The target is a DUF6984 domain-containing protein from Mesorhizobium.

Target sequence: MAIVLPLETEVLNELRLELLKFLSDHSGLSVPAAVSFTKMDDGDMGSFEAVAVGHSLTTKARLISDFAYTDVDGMGVLVSAFSDGHVISAVDFWRYDFGPILSFPEAKDLEAR

Starting nanobody, numbered sequentially: EVQLVESGGGVVQPGGSLRLSCAASGFTLSNYRLYWYRQAAGIERELIAAIVREDILSYVDSVKGRFTISRDNSENTMYLQMNSLRAEDTGLYYCATRPISGFSGRIDYWGQGTLVTVSS

Modelled complex:
């Protein structure tokens, strides 16, 4: 079962890192030793950027995978990884009713698409 | 040149129906996330319907069950079927696209808009 929000930023970033590791492993990519997370302005759907500490986000990332989970109220959420070919640098969340996500997924909650 | 052209707006009574069309030229809709936005006077544009993947259709709660987004790839055209229209649906309706495979965080192409007026 996905983890109910809201969470403290430090806890949320731990979950973002675990999600990043899962998505990277699925795609055969490594995770940088130190990563900074930035929330995107997407209406609290959960999207975030992942940038190696001391580096800048590239705008050339491409979609490499899609997953889905069911939020705690039954609403579907699409989770998509974007990569520049070396690392995943963004994870996009799309809740099917455009509302804020109510829970954050763990690997076991995700189904590949 | 890339263009999105909306059509099908007009004046309709409450409870009535309209079908909006969004014809794309210069690119292929099947490679894009497809959106309908609306804008009432004095309010920012509101996302109301989307095709994010071929089989993922999304709607804001206020239109769910009344509006249906669809796409015809052979005509390179997206549609919004609007049923059970209400006065609060009045506004300028825009189609918009964003590449499925690109990550920029922004809409790539906007239409010019088509006006829908629901009045008794």
């Amino acid at each position: 079962m996905a983890i109910v929000l809201p969470l403290e930023t430090e806890v949320l970033n731990e979950l973002r890192l675990e999600l990043l590791k899962f998505l990277s492993d699925h795609s055969g990519l490594s995770v940088p030793a130190a990563v900074s997370f930035t929330k995107m302005d997407d209406g609290d759907m959960g999207s975030f950027e992942a940038v190696a500490v001391g580096h800048s986000l590239t705008t050339k990332a491409r979609l490499i995978s899609d997953f889905a989970y069911t939020d705690v109220d039954g609403m579907g959420v699409l989770v998509s990884a974007f990569s520049d070919g070396h690392v995943i640098s963004a994870v996009d969340f799309w809740r099917y009713d455009f509302g804020p996500i109510l829970s954050f997924p763990e690997a076991k909650d995700l189904e590949a698409r | 040149e890339v263009q999105l052209v909306e059509s099908g707006g007009g004046v309709v009574q409450p409870g009535g129906s309209l079908r909006l069309s969004c014809a794309a030229s210069g690119f292929t809709l099947s490679n894009y996330r497809l959106y309908w936005y609306r804008q009432a006077a004095g309010i920012e544009r509101e996302l109301i319907a989307a095709i994010v993947r071929e089989d993922i259709l999304s709607y804001v709660d206020s239109v769910k069950g009344r509006f249906t987004i669809s796409r015809d790839n052979s005509e390179n055209t997206m549609y919004l079927q609007m049923n059970s229209l209400r006065a609060e649906d009045t506004g300028l309706y825009y189609c918009a696209t964003r590449p499925i495979s690109g990550f920029s965080g922004r809409i790539d192409y906007w239409g010019q808009g088509t006006l829908v007026t629901v009045s008794s």

Every effect described here rests on a model's score for a predicted interface, so structures and outcomes alike are computed rather than measured.

## Round 1: Ser101→Gln

The binder's Ser101, in CDR3, shares a backbone-to-backbone hydrogen bond with target Leu63. What does a longer polar side chain do here?

Ser101→Gln is predicted to bind better and becomes the current lead. Gln101 also bonds to the backbone of target Leu63, and its longer reach may offer better geometry.

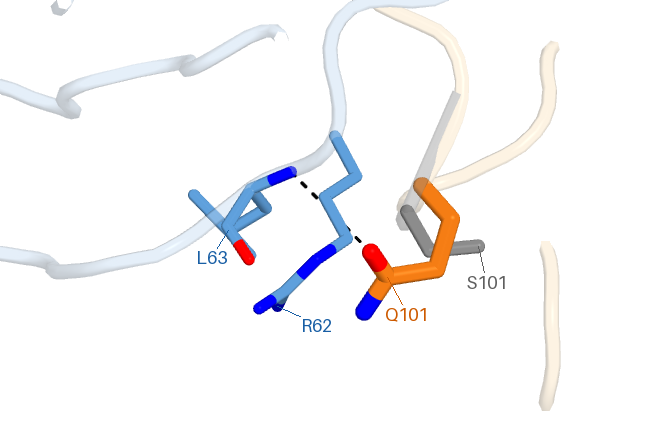
Ser101→Gln beside target Arg62 and Leu63, with the old side chain gray, the new one orange and target residues blue. These views use one predicted model apiece and draw its polar contacts as dashes; the text goes by what most predictions agree on, which may be fewer bonds.

## Round 2: Arg53→Ser

In CDR2, Arg53 forms a salt bridge with target Asp66, lies against Leu78 and hydrogen-bonds to Ser80. Can a small polar residue stand in?

The calculation strongly disfavors Arg53→Ser and finds no reliable placement for the binder. Serine probably lacks both the reach and the charge to serve those partners.

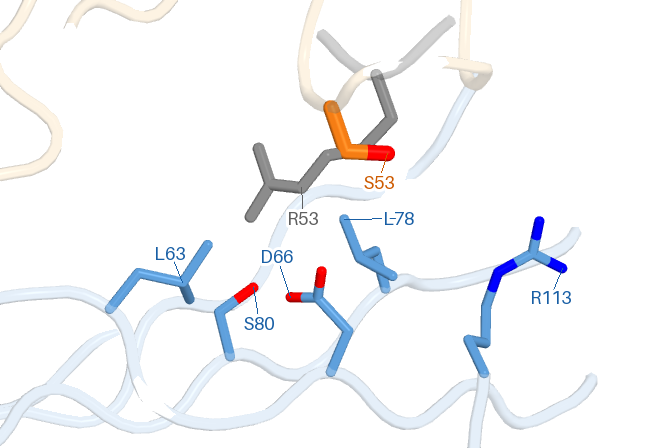
Arg53→Ser with target Asp66, Leu78 and Ser80.

## Round 3: Ala50→Asn

Ala50 of CDR2 rests against target Phe98. How does an amide fare in place of its methyl group?

Ala50→Asn comes out far behind in the prediction, with no trustworthy binding arrangement. A larger, polar group may be hard to fit beside the aromatic ring.

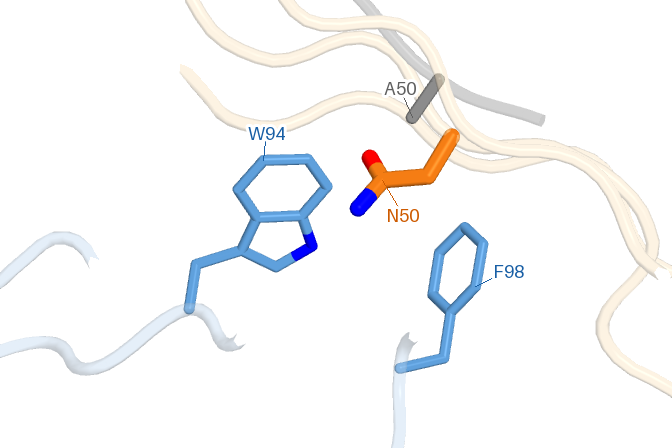
Ala50→Asn with target Trp94 and Phe98.

## Round 4: Arg33→Phe

In the current lead, Arg33 of CDR1 only grazes target Phe82 and Asp92. Would a ring make more of this spot?

Arg33→Phe is predicted to bind worse. The ring does meet target Phe82, but apparently that is worth less than a positive charge near Asp92.

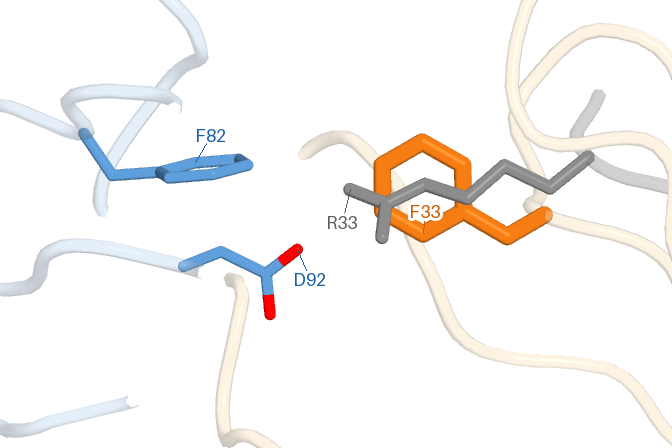
Arg33→Phe with target Phe82 and Asp92.

## Round 5: Ser58→Met

Ser58 in CDR2 hydrogen-bonds to target Trp94 and the Tyr96 backbone, while nestling against Tyr96 and Phe98. Does methionine suit these aromatic surroundings?

By the score, Ser58→Met is far inferior. Methionine touches target Leu78, Trp94, Tyr96 and Phe98, but the hydrogen bonds vanish. Binder Arg53 also loses its packing with target Leu78, as does binder Val60 with target Phe98. The site seems to need a compact hydroxyl.

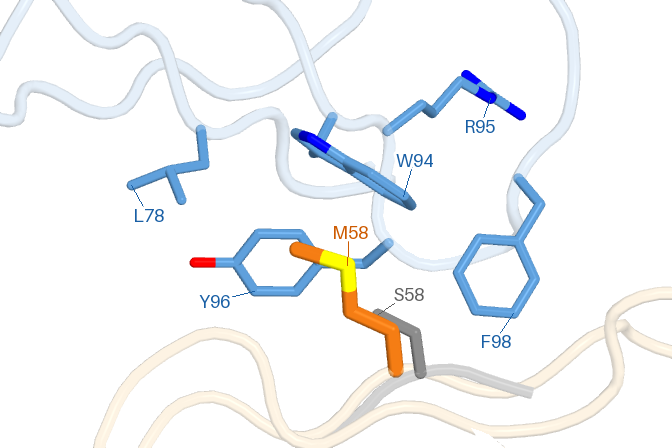
Ser58→Met with target Leu78, Trp94, Tyr96 and Phe98.

## Round 6: Val52→Phe

Val52 of CDR2 leans on target Trp94. What happens when ring meets ring?

Val52→Phe is predicted to be very harmful. The model cannot place the binder with confidence, suggesting too little room for the added bulk.

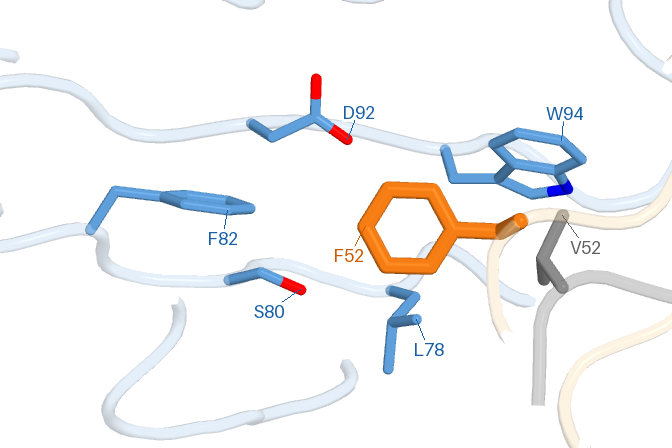
Val52→Phe with target Leu78, Asp92 and Trp94.

## Round 7: Asp55→Glu

Asp55 in CDR2 forms a salt bridge with target Arg113. Does one more methylene matter if the charge stays?

Asp55→Glu comes out behind in the prediction. Glutamate holds no stable target contact, and new contacts elsewhere with target Ala61, Arg62 and Leu63 do not compensate. The bridge probably depends on length as well as charge.

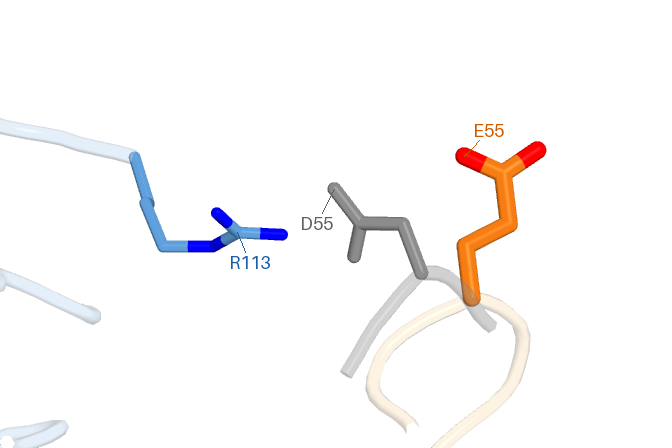
Asp55→Glu with target Arg113.

## Round 8: Ala50→Met/Phe103→Ile

Binder Ala50 touches target Phe98, while Phe103 of CDR3 sits against target Met40, Phe82, Ala90 and Asp92. Can other hydrophobic shapes fill these places?

The pair is strongly disfavored by the calculation, and no dependable complex emerges. Crowding at position 50 would echo round 3, but either substitution could be responsible.

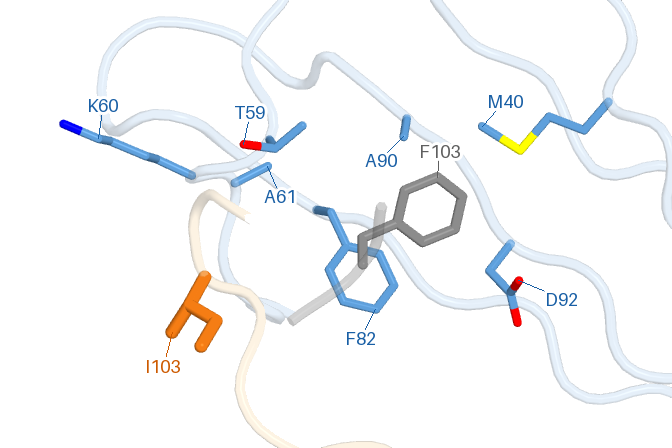
Phe103→Ile laid onto the earlier design's pose, with target Met40, Phe82, Ala90 and Asp92.

## Round 9: Ile56→Val

Ile56 in CDR2 contacts target Leu78, Tyr96 and Arg113. What follows from trimming it by one carbon?

Ile56→Val comes out ahead in the prediction and joins Gln101 in the current lead. Valine keeps only the contact with target Tyr96, so the contacts do not explain the gain.

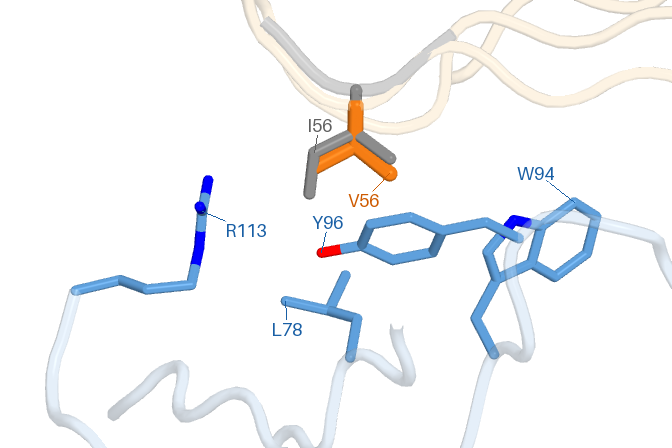
Ile56→Val with target Leu78, Tyr96 and Arg113.

## Round 10: Arg53→Leu

Binder Arg53 still combines polar bonds to target Asp66 and Ser80 with packing against Leu78. Is packing alone enough?

Arg53→Leu is predicted to bind far worse. Leucine touches target Asp66 and Leu78 but can form neither the salt bridge nor the hydrogen bond. That loss seems to outweigh a new bridge between binder Arg98 and target Asp92.

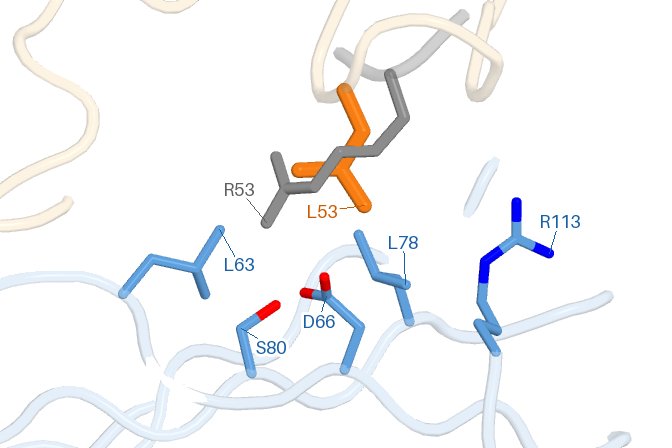
Arg53→Leu with target Asp66, Leu78 and Ser80.

## Round 11: Arg53→Ser

With Val56 now nearby in CDR2, can serine replace Arg53 and its hold on target Asp66, Leu78 and Ser80?

The substitution is again far inferior by the score. The binder's placement becomes uncertain, so its reliance on arginine appears unchanged.

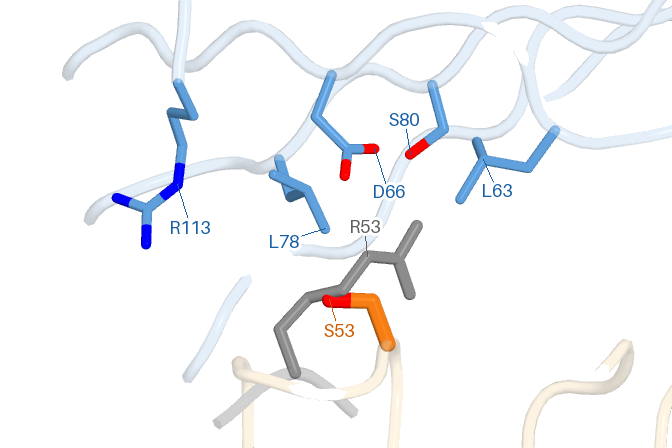
Arg53→Ser near target Asp66, Leu78 and Ser80.

## Round 12: Val52→His

Binder Val52 still lies against target Trp94. How about a ring that can form hydrogen bonds?

Val52→His falls far behind in the prediction. Histidine keeps the contact with target Trp94 and bonds to Asp92, yet binder Phe103 loses a backbone hydrogen bond with target Ala61. As with phenylalanine, a ring here may disturb the wider fit.

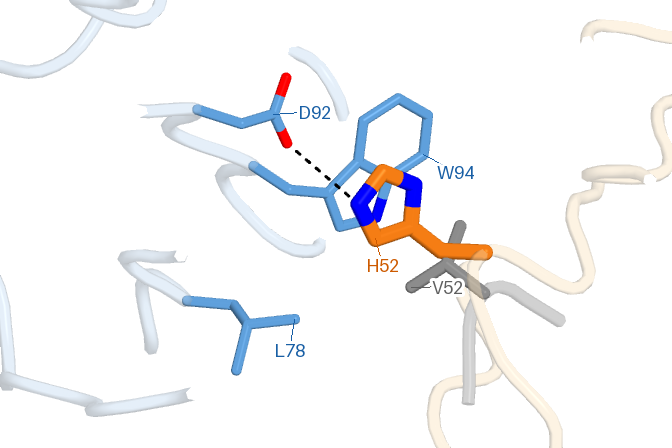
Val52→His with target Leu78, Asp92 and Trp94.

## Round 13: Gly102→Ile/Ile107→Pro

In CDR3, Gly102 just brushes target Ala61 and Phe82, and Ile107 has no lasting target contact. How does the loop take two residues that restrict its backbone?

The calculation favors the pair, and both enter the current lead. Ile102 rests against target Lys60, while Pro107 makes no stable contact. Binder Arg98 gains a salt bridge with target Asp92, and binder Gln101 settles against target Leu63. New packing or a stiffer loop could explain the gain, and neither substitution can be credited alone.

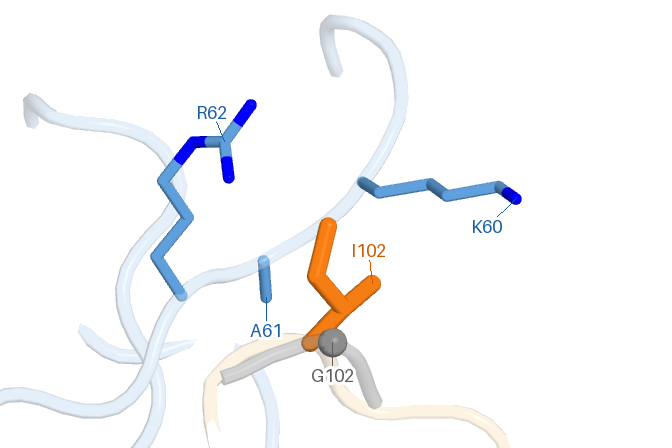
Gly102→Ile with target Lys60, Ala61 and Arg62.

## Round 14: Arg53→Ser

Now that CDR3 has changed, does the binder still need Arg53 against target Asp66, Leu78 and Ser80?

Arg53→Ser remains very harmful in the prediction. Serine merely skims target Arg113, and binder Gln101 loses its packing with target Leu63. The new CDR3 contacts apparently cannot replace the arginine's.

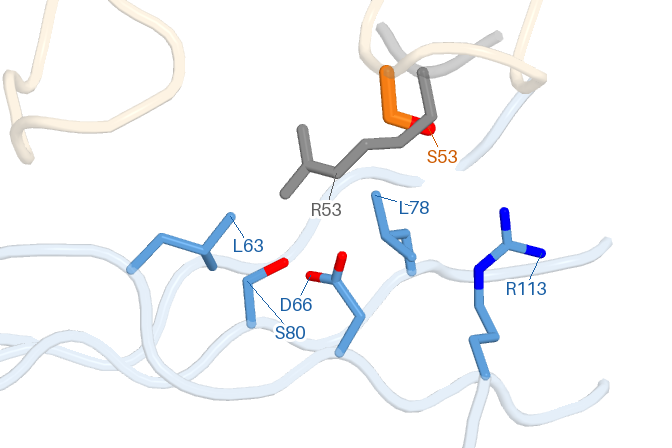
Arg53→Ser with target Leu63, Asp66, Ser80 and Arg113.

## Round 15: Arg53→Leu/Arg106→Glu

Binder Arg53 engages target Asp66, Leu78 and Ser80, and Arg106 of CDR3 bridges to target Asp41. What if one charge is removed and the other reversed?

The variant is predicted to bind far worse. Leu53 retains only target Leu78, and Glu106 finds no steady partner. Repulsion from target Asp41 may contribute, although Arg53→Leu was already very costly alone.

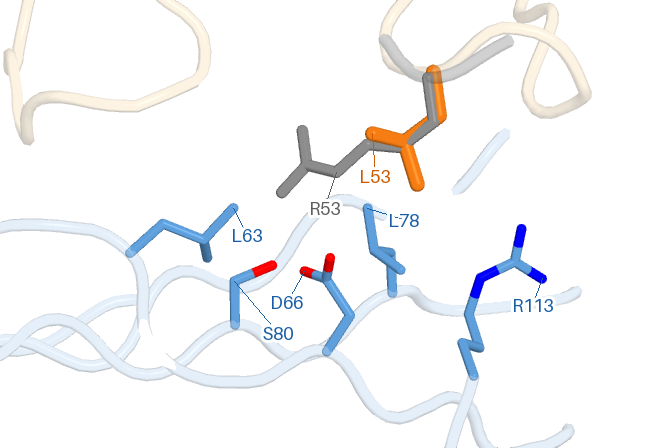
Arg53→Leu near target Asp66, Leu78 and Ser80.

## Round 16: Arg33→Glu/Phe103→Val

Binder Arg33 now forms a salt bridge with target Asp92. Binder Phe103 lies against target Met40, Ala61, Phe82 and Ala90, with a backbone hydrogen bond to Ala61. How do an acid and a smaller hydrophobe compare?

They are strongly disfavored by the calculation. Glu33 has no stable contact, and Val103 loses target Ala61 while keeping the rest. Target Asp92 parts with binder Arg98 too, pairing with binder Arg53 instead. Charge repulsion and reduced packing are both plausible causes.

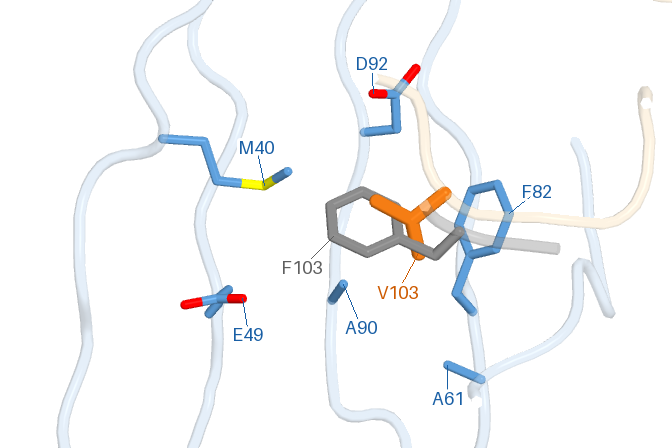
Phe103→Val with target Met40, Ala61, Phe82 and Ala90.

## Round 17: Ala50→Arg/Tyr59→Arg

In CDR2, Ala50 now touches target Trp94 and Phe98, while Tyr59 lightly brushes target Tyr96, Asp97 and Phe98. Can arginines make use of these rings and the nearby acid?

This pair comes out far behind in the prediction, without a credible docked structure. Position 50 may again be overfilled, though the effect of Tyr59→Arg cannot be separated.

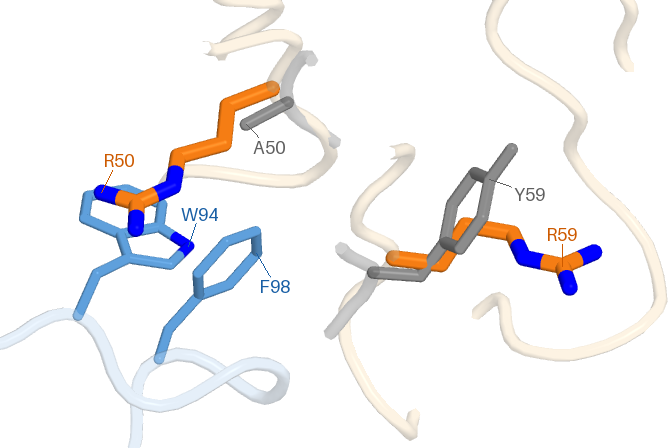
Ala50→Arg/Tyr59→Arg laid onto the earlier design's pose, with target Trp94 and Phe98.

## Round 18: Tyr35→Ile/Ile100→Val

Tyr35 of CDR1 presses against target Trp94, and Ile100 of CDR3 grazes target Leu63 and Phe82. What does shrinking both do?

The pair is predicted to be harmless, scoring about the same, and is not carried forward. Ile35 hardly reaches target Trp94, and Val100 keeps its light contacts. Binder Leu47, Ala50 and Ser58 lose their packing with that tryptophan while binder Arg33 gains it, perhaps offsetting the loss.

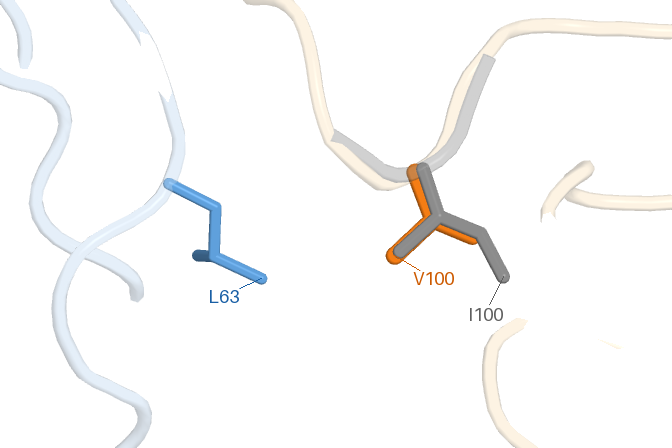
Ile100→Val with target Leu63.

## Round 19: Arg33→Asn/Ile100→Leu

Binder Arg33 bridges to target Asp92, and binder Ile100 skims target Leu63 and Phe82. Will a neutral amide and a differently branched hydrophobe serve?

The variant is inferior by the score. Leu100 touches as lightly as before, Asn33 has no steady partner, and binder Arg98 also loses target Asp92. The missing salt bridges are the likelier cause, though the substitutions are not tested apart.

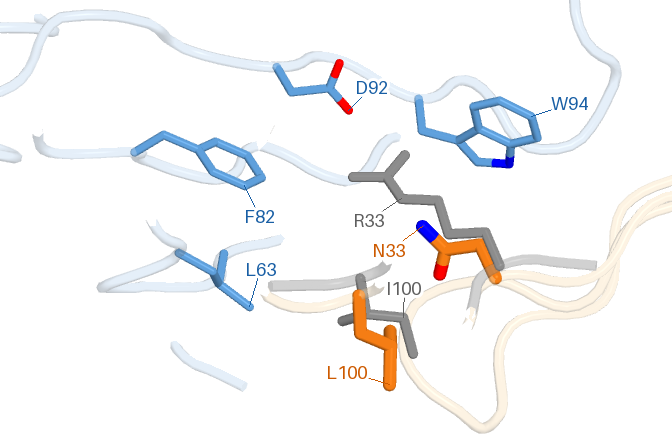
Arg33→Asn/Ile100→Leu with target Leu63, Phe82, Asp92 and Trp94.

## What the predictions favor

The best design overall comes from round 13 and carries Ile56→Val/Ser101→Gln/Gly102→Ile/Ile107→Pro. It is predicted to bind far better than the start, with a confidently modelled interface.

Final sequence: EVQLVESGGGVVQPGGSLRLSCAASGFTLSNYRLYWYRQAAGIERELIAAIVREDVLSYVDSVKGRFTISRDNSENTMYLQMNSLRAEDTGLYYCATRPIQIFSGRPDYWGQGTLVTVSS

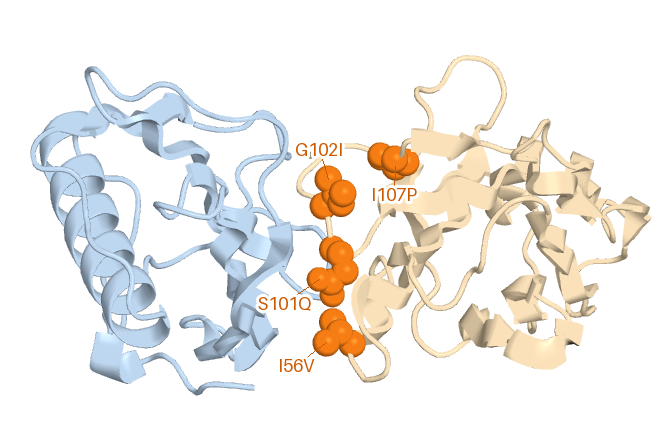
The final complex, with the target pale blue, the binder pale orange and side chains that differ from the start as orange spheres.

The predictions favor positive charges facing the target's aspartates. Binder Arg53 is the clearest case, reaching target Asp66, Leu78 and Ser80 at once. Binder Arg33 and Arg98 pair with target Asp92, and binder Arg106, never tested alone, with target Asp41. Opposite target Arg113, the short binder Asp55 is preferred to glutamate.

Against the target's aromatic patch of Trp94, Tyr96 and Phe98, the calculation favors compact binder residues: Ala50, Val52, Val56 and the hydrogen-bonding Ser58. In CDR3, it favors Gln101 beside target Leu63 and Ile102 together with Pro107, while Phe103 covers target Met40, Phe82 and Ala90. Binder positions 35 and 100 tolerate the smaller hydrophobes tried together.

The changes to avoid, by these predictions, are added bulk at binder positions 50, 52 and 58 and loss of the positive charge at 33 or 53.